Scientist: We have a 66-residue minibinder against a DUF3515 domain-containing protein from Streptomyces.

The target is: MSTLVSTIASCSSSGNAVEVSPPSLDAAGIKICRSFYGALPDSLDGLRRRTVTPKSELTAAWGNPAVVLTCGIPRPEKMSDPNADAGTVEGVNWLMENSRDGSYRCTTTYRKVYVQVFLPEKRAHDVGTLMQLAKPIKKWIPSAL

The starting design is: MSKKITKEKLEEIKEKFKDARLFKNALLQVLKEAGDDVSDKELLKRFEKILENFPEIKEEVEKILQ

A model of the two together, with the target as the first chain:
Amino acid sequence: MSTLVSTIASCSSSGNAVEVSPPSLDAAGIKICRSFYGALPDSLDGLRRRTVTPKSELTAAWGNPAVVLTCGIPRPEKMSDPNADAGTVEGVNWLMENSRDGSYRCTTTYRKVYVQVFLPEKRAHDVGTLMQLAKPIKKWIPSAL
Amino acid sequence: MSKKITKEKLEEIKEKFKDARLFKNALLQVLKEAGDDVSDKELLKRFEKILENFPEIKEEVEKILQ
């Protein structure tokens, strides 16, 4: 009798590559994001860099469950809410959006392109990822102020 | 209209909107990036940039700045 290792086993089979749709971005933004991408570490807060599909210099991922970085997202609507959650990590300011499942989407504020970091619930209370991204963000993602 | 962000006006804005976390974070970012040597005109220009993102409170803040 065959053992059912169907789409339920797909939970384990997705561990090799992370599927992230890169954003649509103008030429100036792509240039900024490419420079930033070149500065991203192979290890982020102890998490190993992972392959992202489709390949793009606008997206990166680390660990399992994955921390996902996207450079050049559209401006989040919540950025117009003065009461939205916000934080400063090593001199970088973030809009912080929590989801029902306990995950966070953290988006840089007032920079020429928006960098968003998705933190799965397991990593939501771990500031180390944002701390280690601060230097490359400050160097390569210009202030819009 | 908008002339100068005085210390008194800045403190009034901070107190009135102390619970507006994203706005407060943006205000502090402007002050940090501008530094101590920025002209009053340049500081006000940057402050007005952040106000464009917060239409709910923009008019009220601008009245304080008058």
């Amino acid at each position: 009798m065959s053992t059912l290792v169907s789409t339920i086993a797909s939970c384990s089979s997705s561990g090799n590559a992370v599927e992230v749709s890169p954003p649509s971005l103008d030429a100036a933004g792509i240039k900024i994001c490419r420079s930033f991408y070149g500065a991203l570490p192979d290890s982020l807060d102890g998490l190993r860099r992972r392959t992202v599909t489709p390949k793009s210099e606008l997206t990166a991922a680390w660990g399992n469950p994955a921390v996902v970085l996207t450079c050049g997202i559209p401006r989040p609507e919540k950025m117009s809410d003065p009461n939205a959650d916000a934080g400063t990590v090593e001199g970088v300011n973030w809009l912080m959006e929590n989801s029902r499942d306990g995950s966070y989407r953290c988006t840089t504020t007032y920079r020429k392109v928006y960098v968003q970091v998705f933190l799965p619930e397991k990593r939501a209370h771990d500031v180390g990822t944002l701390m280690q991204l601060a230097k490359p963000i400050k160097k390569w993602i210009p202030s819009a102020l | 209209m908008s002339k100068k962000i005085t210390k008194e006006k800045l403190e009034e804005i901070k107190e009135k909107f102390k619970d507006a976390r994203l706005f407060k974070n943006a205000l502090l970012q402007v002050l940090k990036e501008a530094g101590d040597d920025v002209s009053d005109k340049e500081l006000l220009k940057r402050f007005e940039k952040i106000l464009e993102n917060f239409p709910e409170i923009k008019e009220e803040v601008e009245k304080i700045l008058q």

How does it sit?

Colleague: All the structures and binding effects here are computed, not measured. The binder mainly uses its second and third helices. Binder L22 nestles among target M79, P82, A84, A86 and L95, with backbone hydrogen bonds to P82 and A84. Binder A26, I50 and N53 surround target Y110, while binder Q29, V30, E33 and R46 gather around L145, the target's last residue.

Scientist: What happens with E33->N, K49->L and I50->W together?

Colleague: Predicted binding is much weaker. Originally E33 hydrogen-bonds to target S143, K49 to the backbone of target A144, and I50 rests on target Y110. The variant cannot be placed reliably. Tryptophan may be too bulky, but any of the three could be responsible.

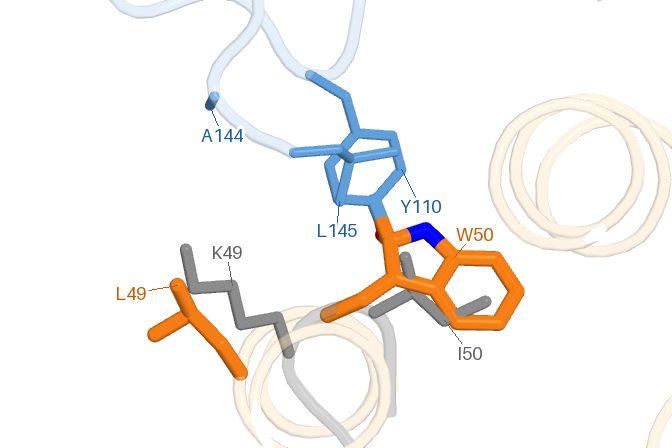
I50->W and K49->L near target Y110, A144 and L145, with old side chains gray, new ones orange and target residues blue. These views use one predicted model apiece and draw its polar contacts as dashes; a bond that most other predictions lack is treated as absent in the text.

Scientist: And N53->L alone?

Colleague: It is predicted to destabilize the complex severely. The asparagine hydrogen-bonds to target R75 and Y110. Leucine is similar in size, but its side chain can make neither bond, and the binder's position becomes uncertain. That suggests this spot needs a polar group.

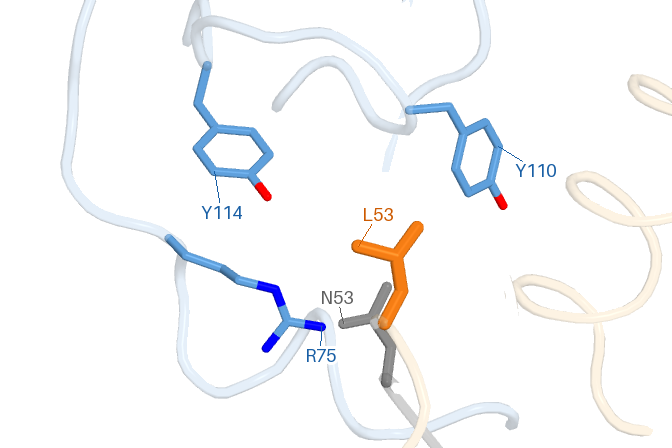
N53->L beside target R75, Y110 and Y114.

Scientist: What about I50->V?

Colleague: That is predicted to boost binding, so it becomes the working design. Valine is one carbon smaller and still lies against target Y110, keeping a hydrophobic surface on the ring. The contacts don't explain the gain.

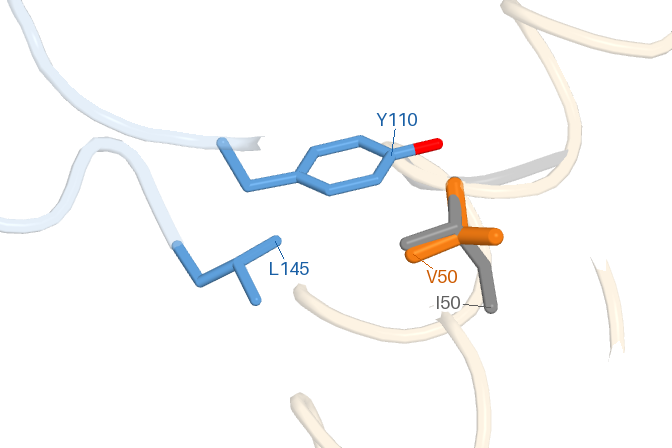
I50->V with target Y110 and L145.

Scientist: How does Q29->V fare?

Colleague: It is expected to hurt, and we keep glutamine. Q29 hydrogen-bonds to target N93 and T109. Valine still touches target N93 and L145 but forms no such bonds, and binder V30 loses contact with L145. A long polar side chain seems to suit this site.

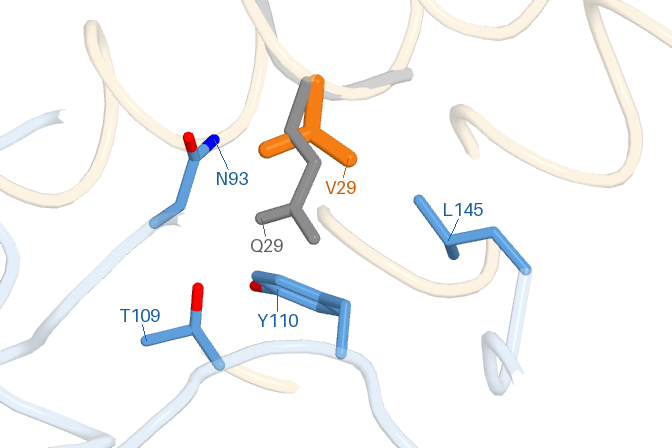
Q29->V among target N93, T109, Y110 and L145.

Scientist: Suppose we combine L22->Q and K49->R.

Colleague: The pair is inferior by the score, so neither stays. Glutamine gains hydrogen bonds to the backbone of target K78 and D81 but gives up leucine's hydrophobic contacts with M79 and L95. Arginine still touches target L145 but lacks lysine's bond to A144. Binder N25 and N53 also shift contacts. Burying a polar group at 22 may be costly, though this variant cannot separate the two mutations.

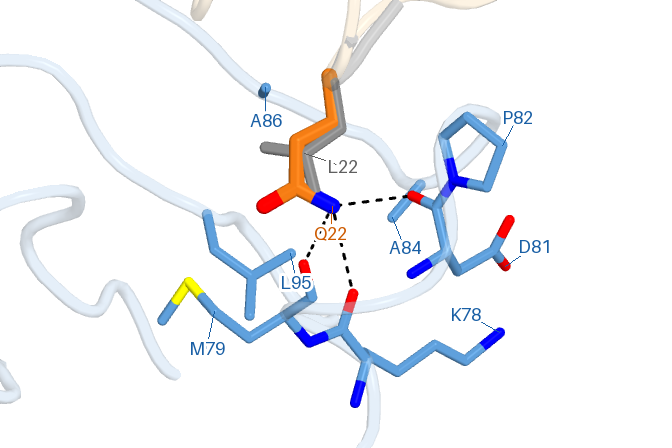
L22->Q amid target K78, M79, D81, P82, A84, A86 and L95.

Scientist: What do R46->Q and E56->L do?

Colleague: They are predicted to diminish binding, and both are dropped. R46 lies against target L145, which glutamine only grazes. E56 brushes target P82, while leucine finds no lasting partner. Thinner coverage of L145 is a plausible cause.

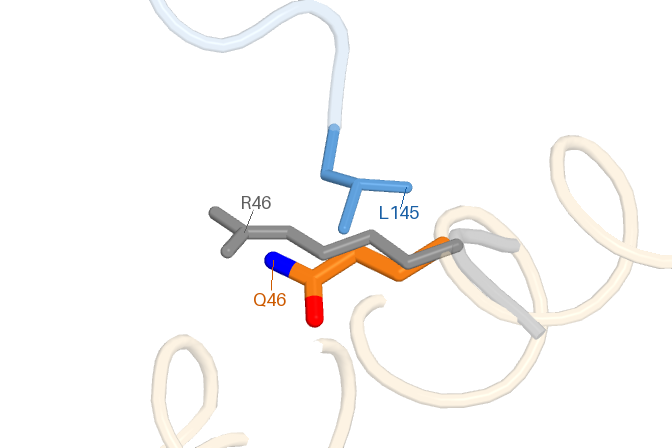
R46->Q next to target L145.

Scientist: And L22->V, R46->H and N53->D in one variant?

Colleague: Predicted binding is stronger, and all three enter the working design. D53 forms a salt bridge with target R75 and hydrogen-bonds to S80 and Y110. H46 keeps the contact with target L145. V22 only skims the patch leucine filled, and backbone bonds from binder residues 21 to 23 to target P82 disappear. Meanwhile binder Q29 gains bonds to target S143 and the Y110 backbone, and V50 reaches L145. Pairing an acid with arginine is an appealing explanation, but the credit belongs to the set.

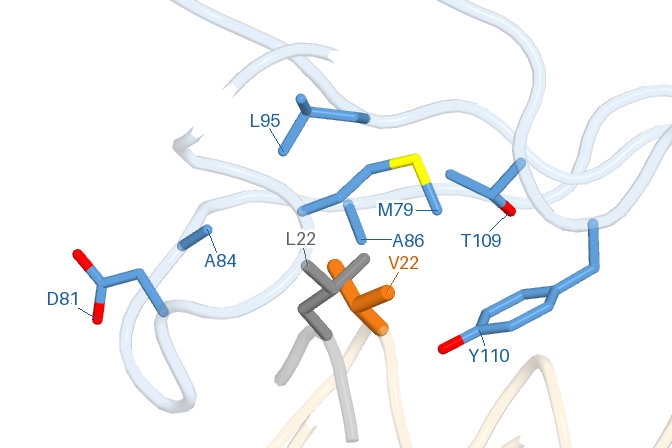
L22->V with target M79, D81, A84, A86, L95, T109 and Y110.

Scientist: What does V30->M give?

Colleague: It is expected to hurt badly, so valine remains. V30 sits against target L145, and with methionine no dependable arrangement of the complex emerges. The longer side chain probably doesn't fit there.

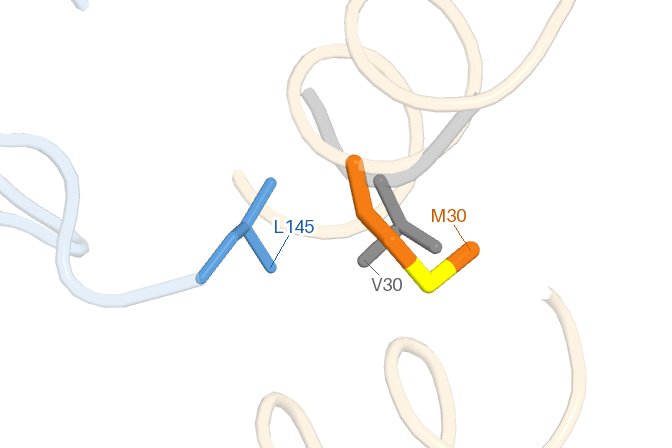
V30->M beside target L145.

Scientist: How about V30->I with D53->T?

Colleague: That variant is far inferior by the score and is set aside. Isoleucine touches target L145 just as valine does. Threonine keeps the hydrogen bond to target Y110 but loses the R75 salt bridge and the bond to S80, which makes position 53 the likelier cause.

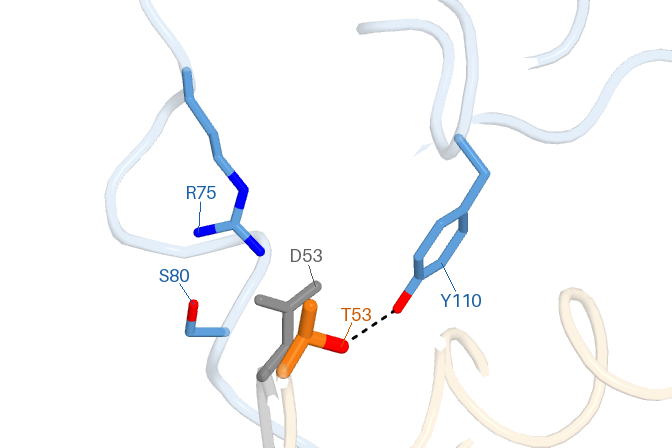
D53->T near target R75, S80 and Y110.

Scientist: And S2->I with K14->A?

Colleague: These are predicted to stabilize the complex, and both join the working design. Neither position has a persistent target contact before or after, so the interface offers no explanation. Alanine might favor the binder's first helix, but that is conjecture.

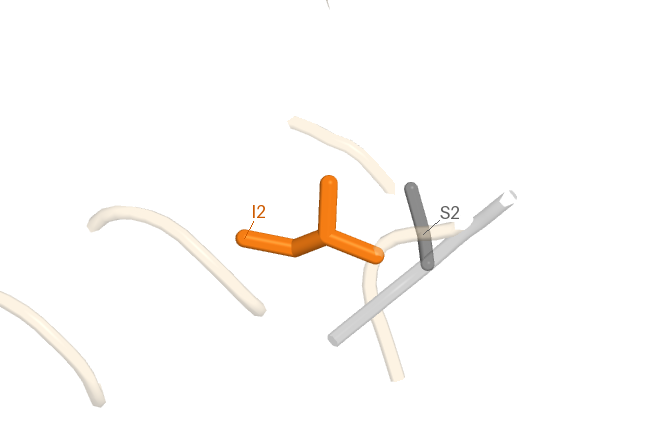
S2->I, with no target residue close enough to draw.

Scientist: What comes of V50->T, D53->E and I57->V?

Colleague: Predicted binding is far weaker, so none is kept. T50 hydrogen-bonds to target Y110 but loses valine's contact with L145. E53 makes a backbone-mediated bond with target R75, without the salt bridge or the bonds to S80 and Y110. V57 settles more firmly on target P82, while binder F54 leaves S80 and Q29 leaves L145. Glutamate has aspartate's charge, so its extra length may matter, though the polar threonine could contribute too.

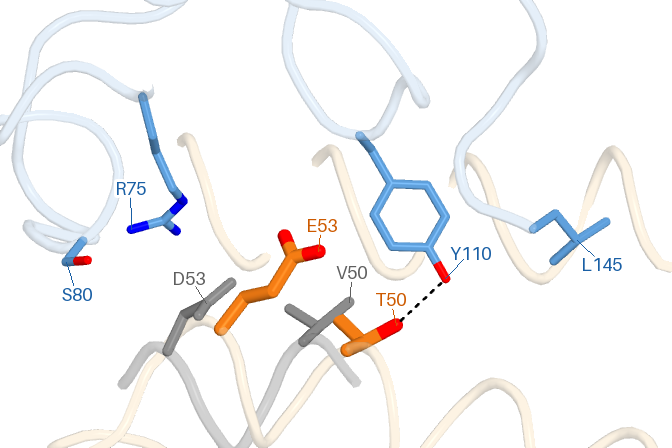
D53->E and V50->T with target R75, S80, Y110 and L145.

Scientist: What about V30->I on its own?

Colleague: Predicted binding is essentially unchanged, and valine stays. Both residues meet target L145, so a slightly larger branched side chain seems acceptable where methionine is not. This also points to D53->T as the damaging half of the earlier pair.

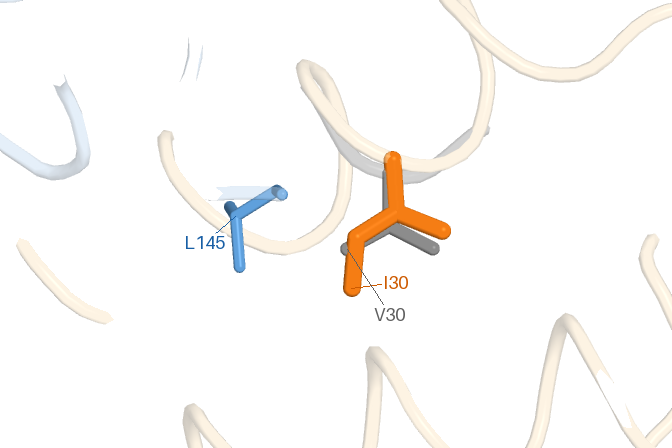
V30->I against target L145.

Scientist: Does D19->G change anything?

Colleague: It is about level by the score, so D19 remains. Aspartate and glycine both make only glancing contact with target P82, which suggests this loop side chain adds little.

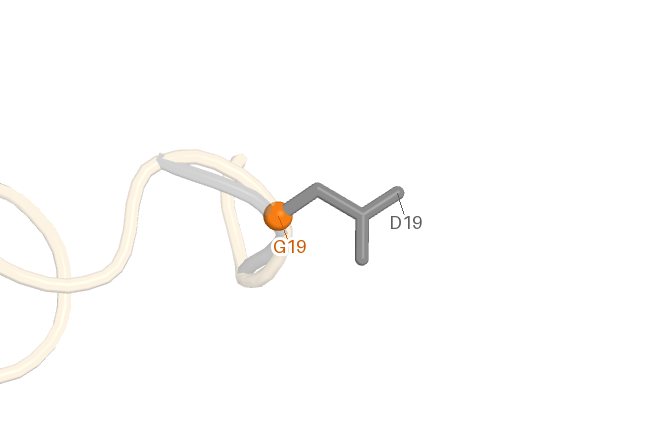
D19->G, with no target residue near enough to show.

Scientist: And R21->K?

Colleague: It is expected neither to help nor to hurt, and we retain arginine. Either residue forms a salt bridge with target D85 and leans on A86. A positive charge on a long side chain appears sufficient.

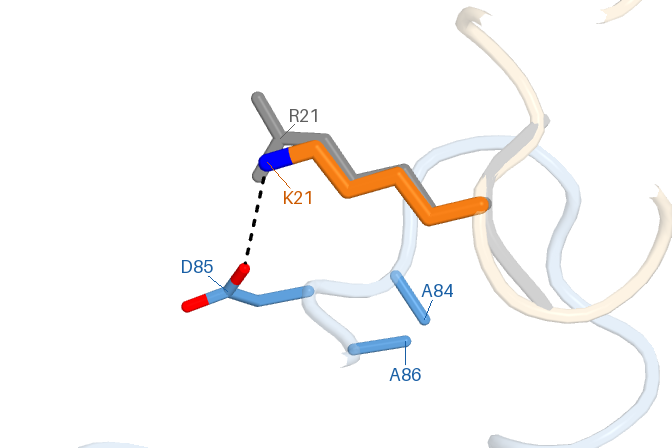
R21->K alongside target A84, D85 and A86.

Scientist: How does K49->R do by itself?

Colleague: Predicted binding barely moves, so lysine stays. Both touch target L145, and arginine brings its positive charge near target R75 at no evident net cost. That casts suspicion on L22->Q in the earlier pairing, although the working design has changed since.

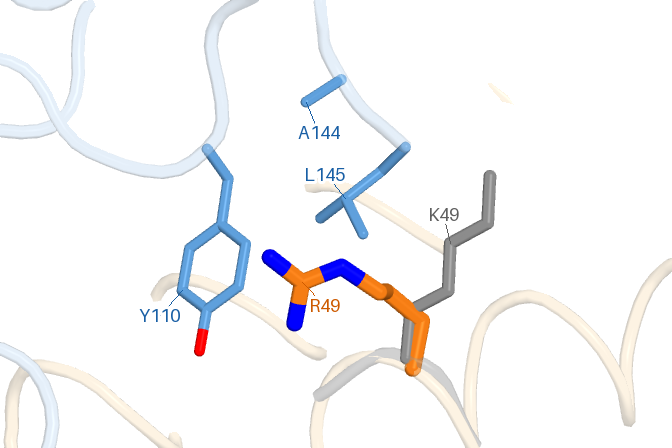
K49->R near target Y110, A144 and L145.

Scientist: Now take D53->A, F54->M and I57->L.

Colleague: They are predicted to destabilize the complex greatly and are discarded. In the working design, D53 engages target R75, S80 and Y110, F54 covers S80 and P82, and I57 brushes P82. The variant has no trustworthy placement. Alanine cannot replace aspartate's polar side-chain contacts, which fits the other results at 53, but the other two mutations may share the blame.

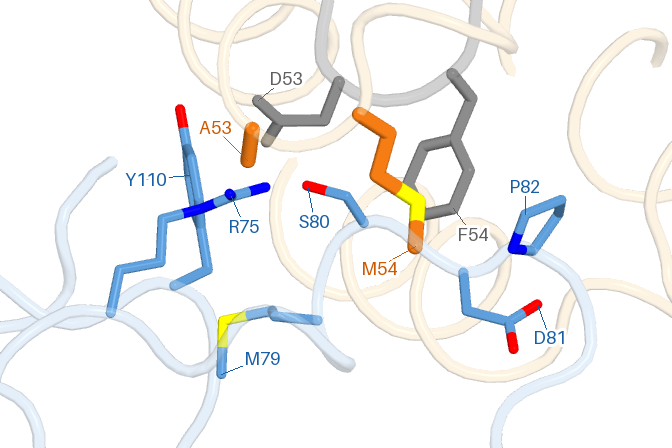
F54->M and D53->A with target R75, M79, S80, D81, P82 and Y110.

Scientist: What about K32->E with V50->I?

Colleague: The variant roughly ties by the score, leaving the working design as it is. Glutamate loses lysine's faint contact with target G91, isoleucine touches target Y110 and L145 as valine does, and binder N25 gains contact with target N93. Valine's earlier advantage may depend on its surroundings, or K32->E may offset a loss.

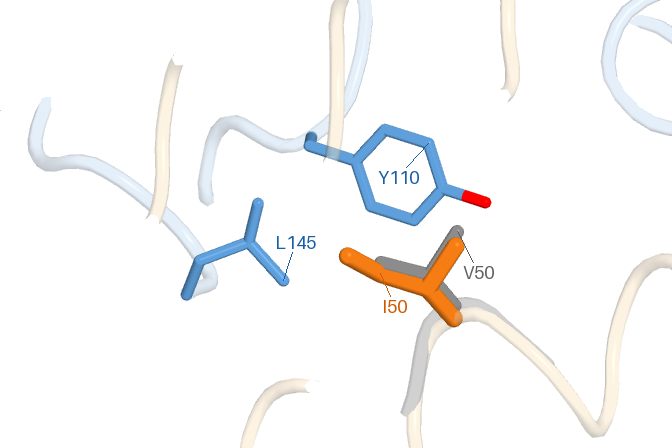
V50->I beside target Y110 and L145.

Scientist: And D19->A with E33->K?

Colleague: That is predicted to diminish binding sharply, so neither is adopted. A19 grazes target N83 instead of P82. K33 touches target L145 but lacks glutamate's hydrogen bond to S143. Binder N25 and Q29 lose their bonds to target N93, although residues 21 and 22 regain backbone bonds to P82. Since position 19 tolerates glycine, the charge reversal at 33 is the stronger suspect, though it is not isolated.

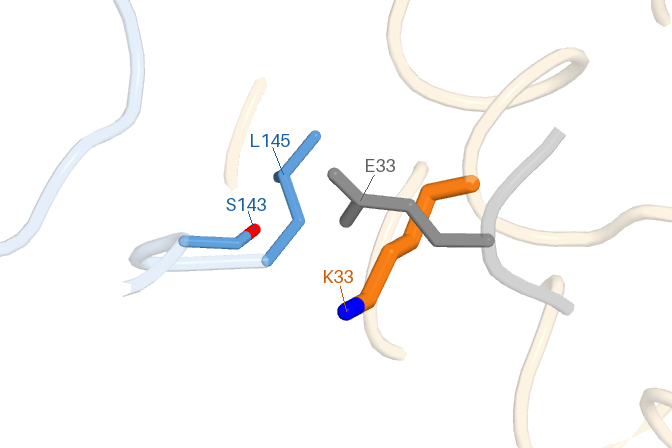
E33->K next to target S143 and L145.

Scientist: Which design comes out best overall?

Colleague: The one carrying S2->I, K14->A, L22->V, R46->H, I50->V and N53->D. Its predicted binding is much stronger than the starting design's, and its interface is modelled with confidence.

Its sequence is: MIKKITKEKLEEIAEKFKDARVFKNALLQVLKEAGDDVSDKELLKHFEKVLEDFPEIKEEVEKILQ

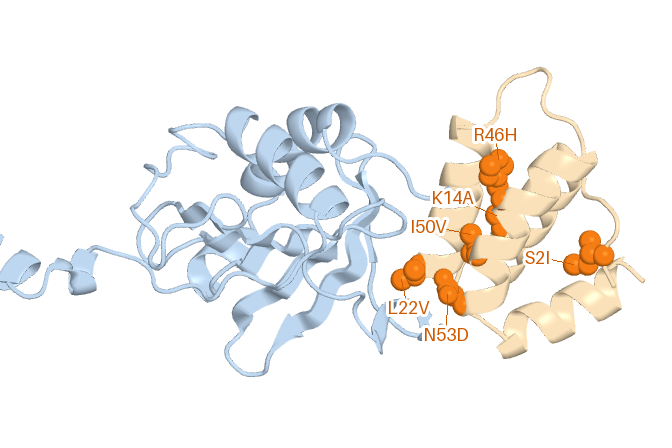
The final complex, with the target pale blue, the binder pale orange and side chains that differ from the start as orange spheres.

Scientist: So what does this target want from a binder?

Colleague: The predictions favor a short polar residue at binder position 53, with aspartate in the best design bridging to target R75 and bonding to S80 and Y110. Every variant with leucine, threonine, glutamate or alanine there fares far worse, though only leucine appears alone.

Around target Y110 and L145, they favor compact hydrophobic side chains: alanine at binder position 26, and valine or isoleucine at 30 and 50, with H46 and K49 also covering L145. Binder A20 and F54 cover target P82. Polar partners complete the interface: binder Q29 for target N93 and S143, N25 for N93, E33 for S143, and arginine or lysine at 21 for D85.

The predictions argue against methionine at 30 and valine at 29. Less certainly, because they come with other mutations, they also disfavor glutamine at 22 or 46, tryptophan or threonine at 50, and replacing the acid at 33.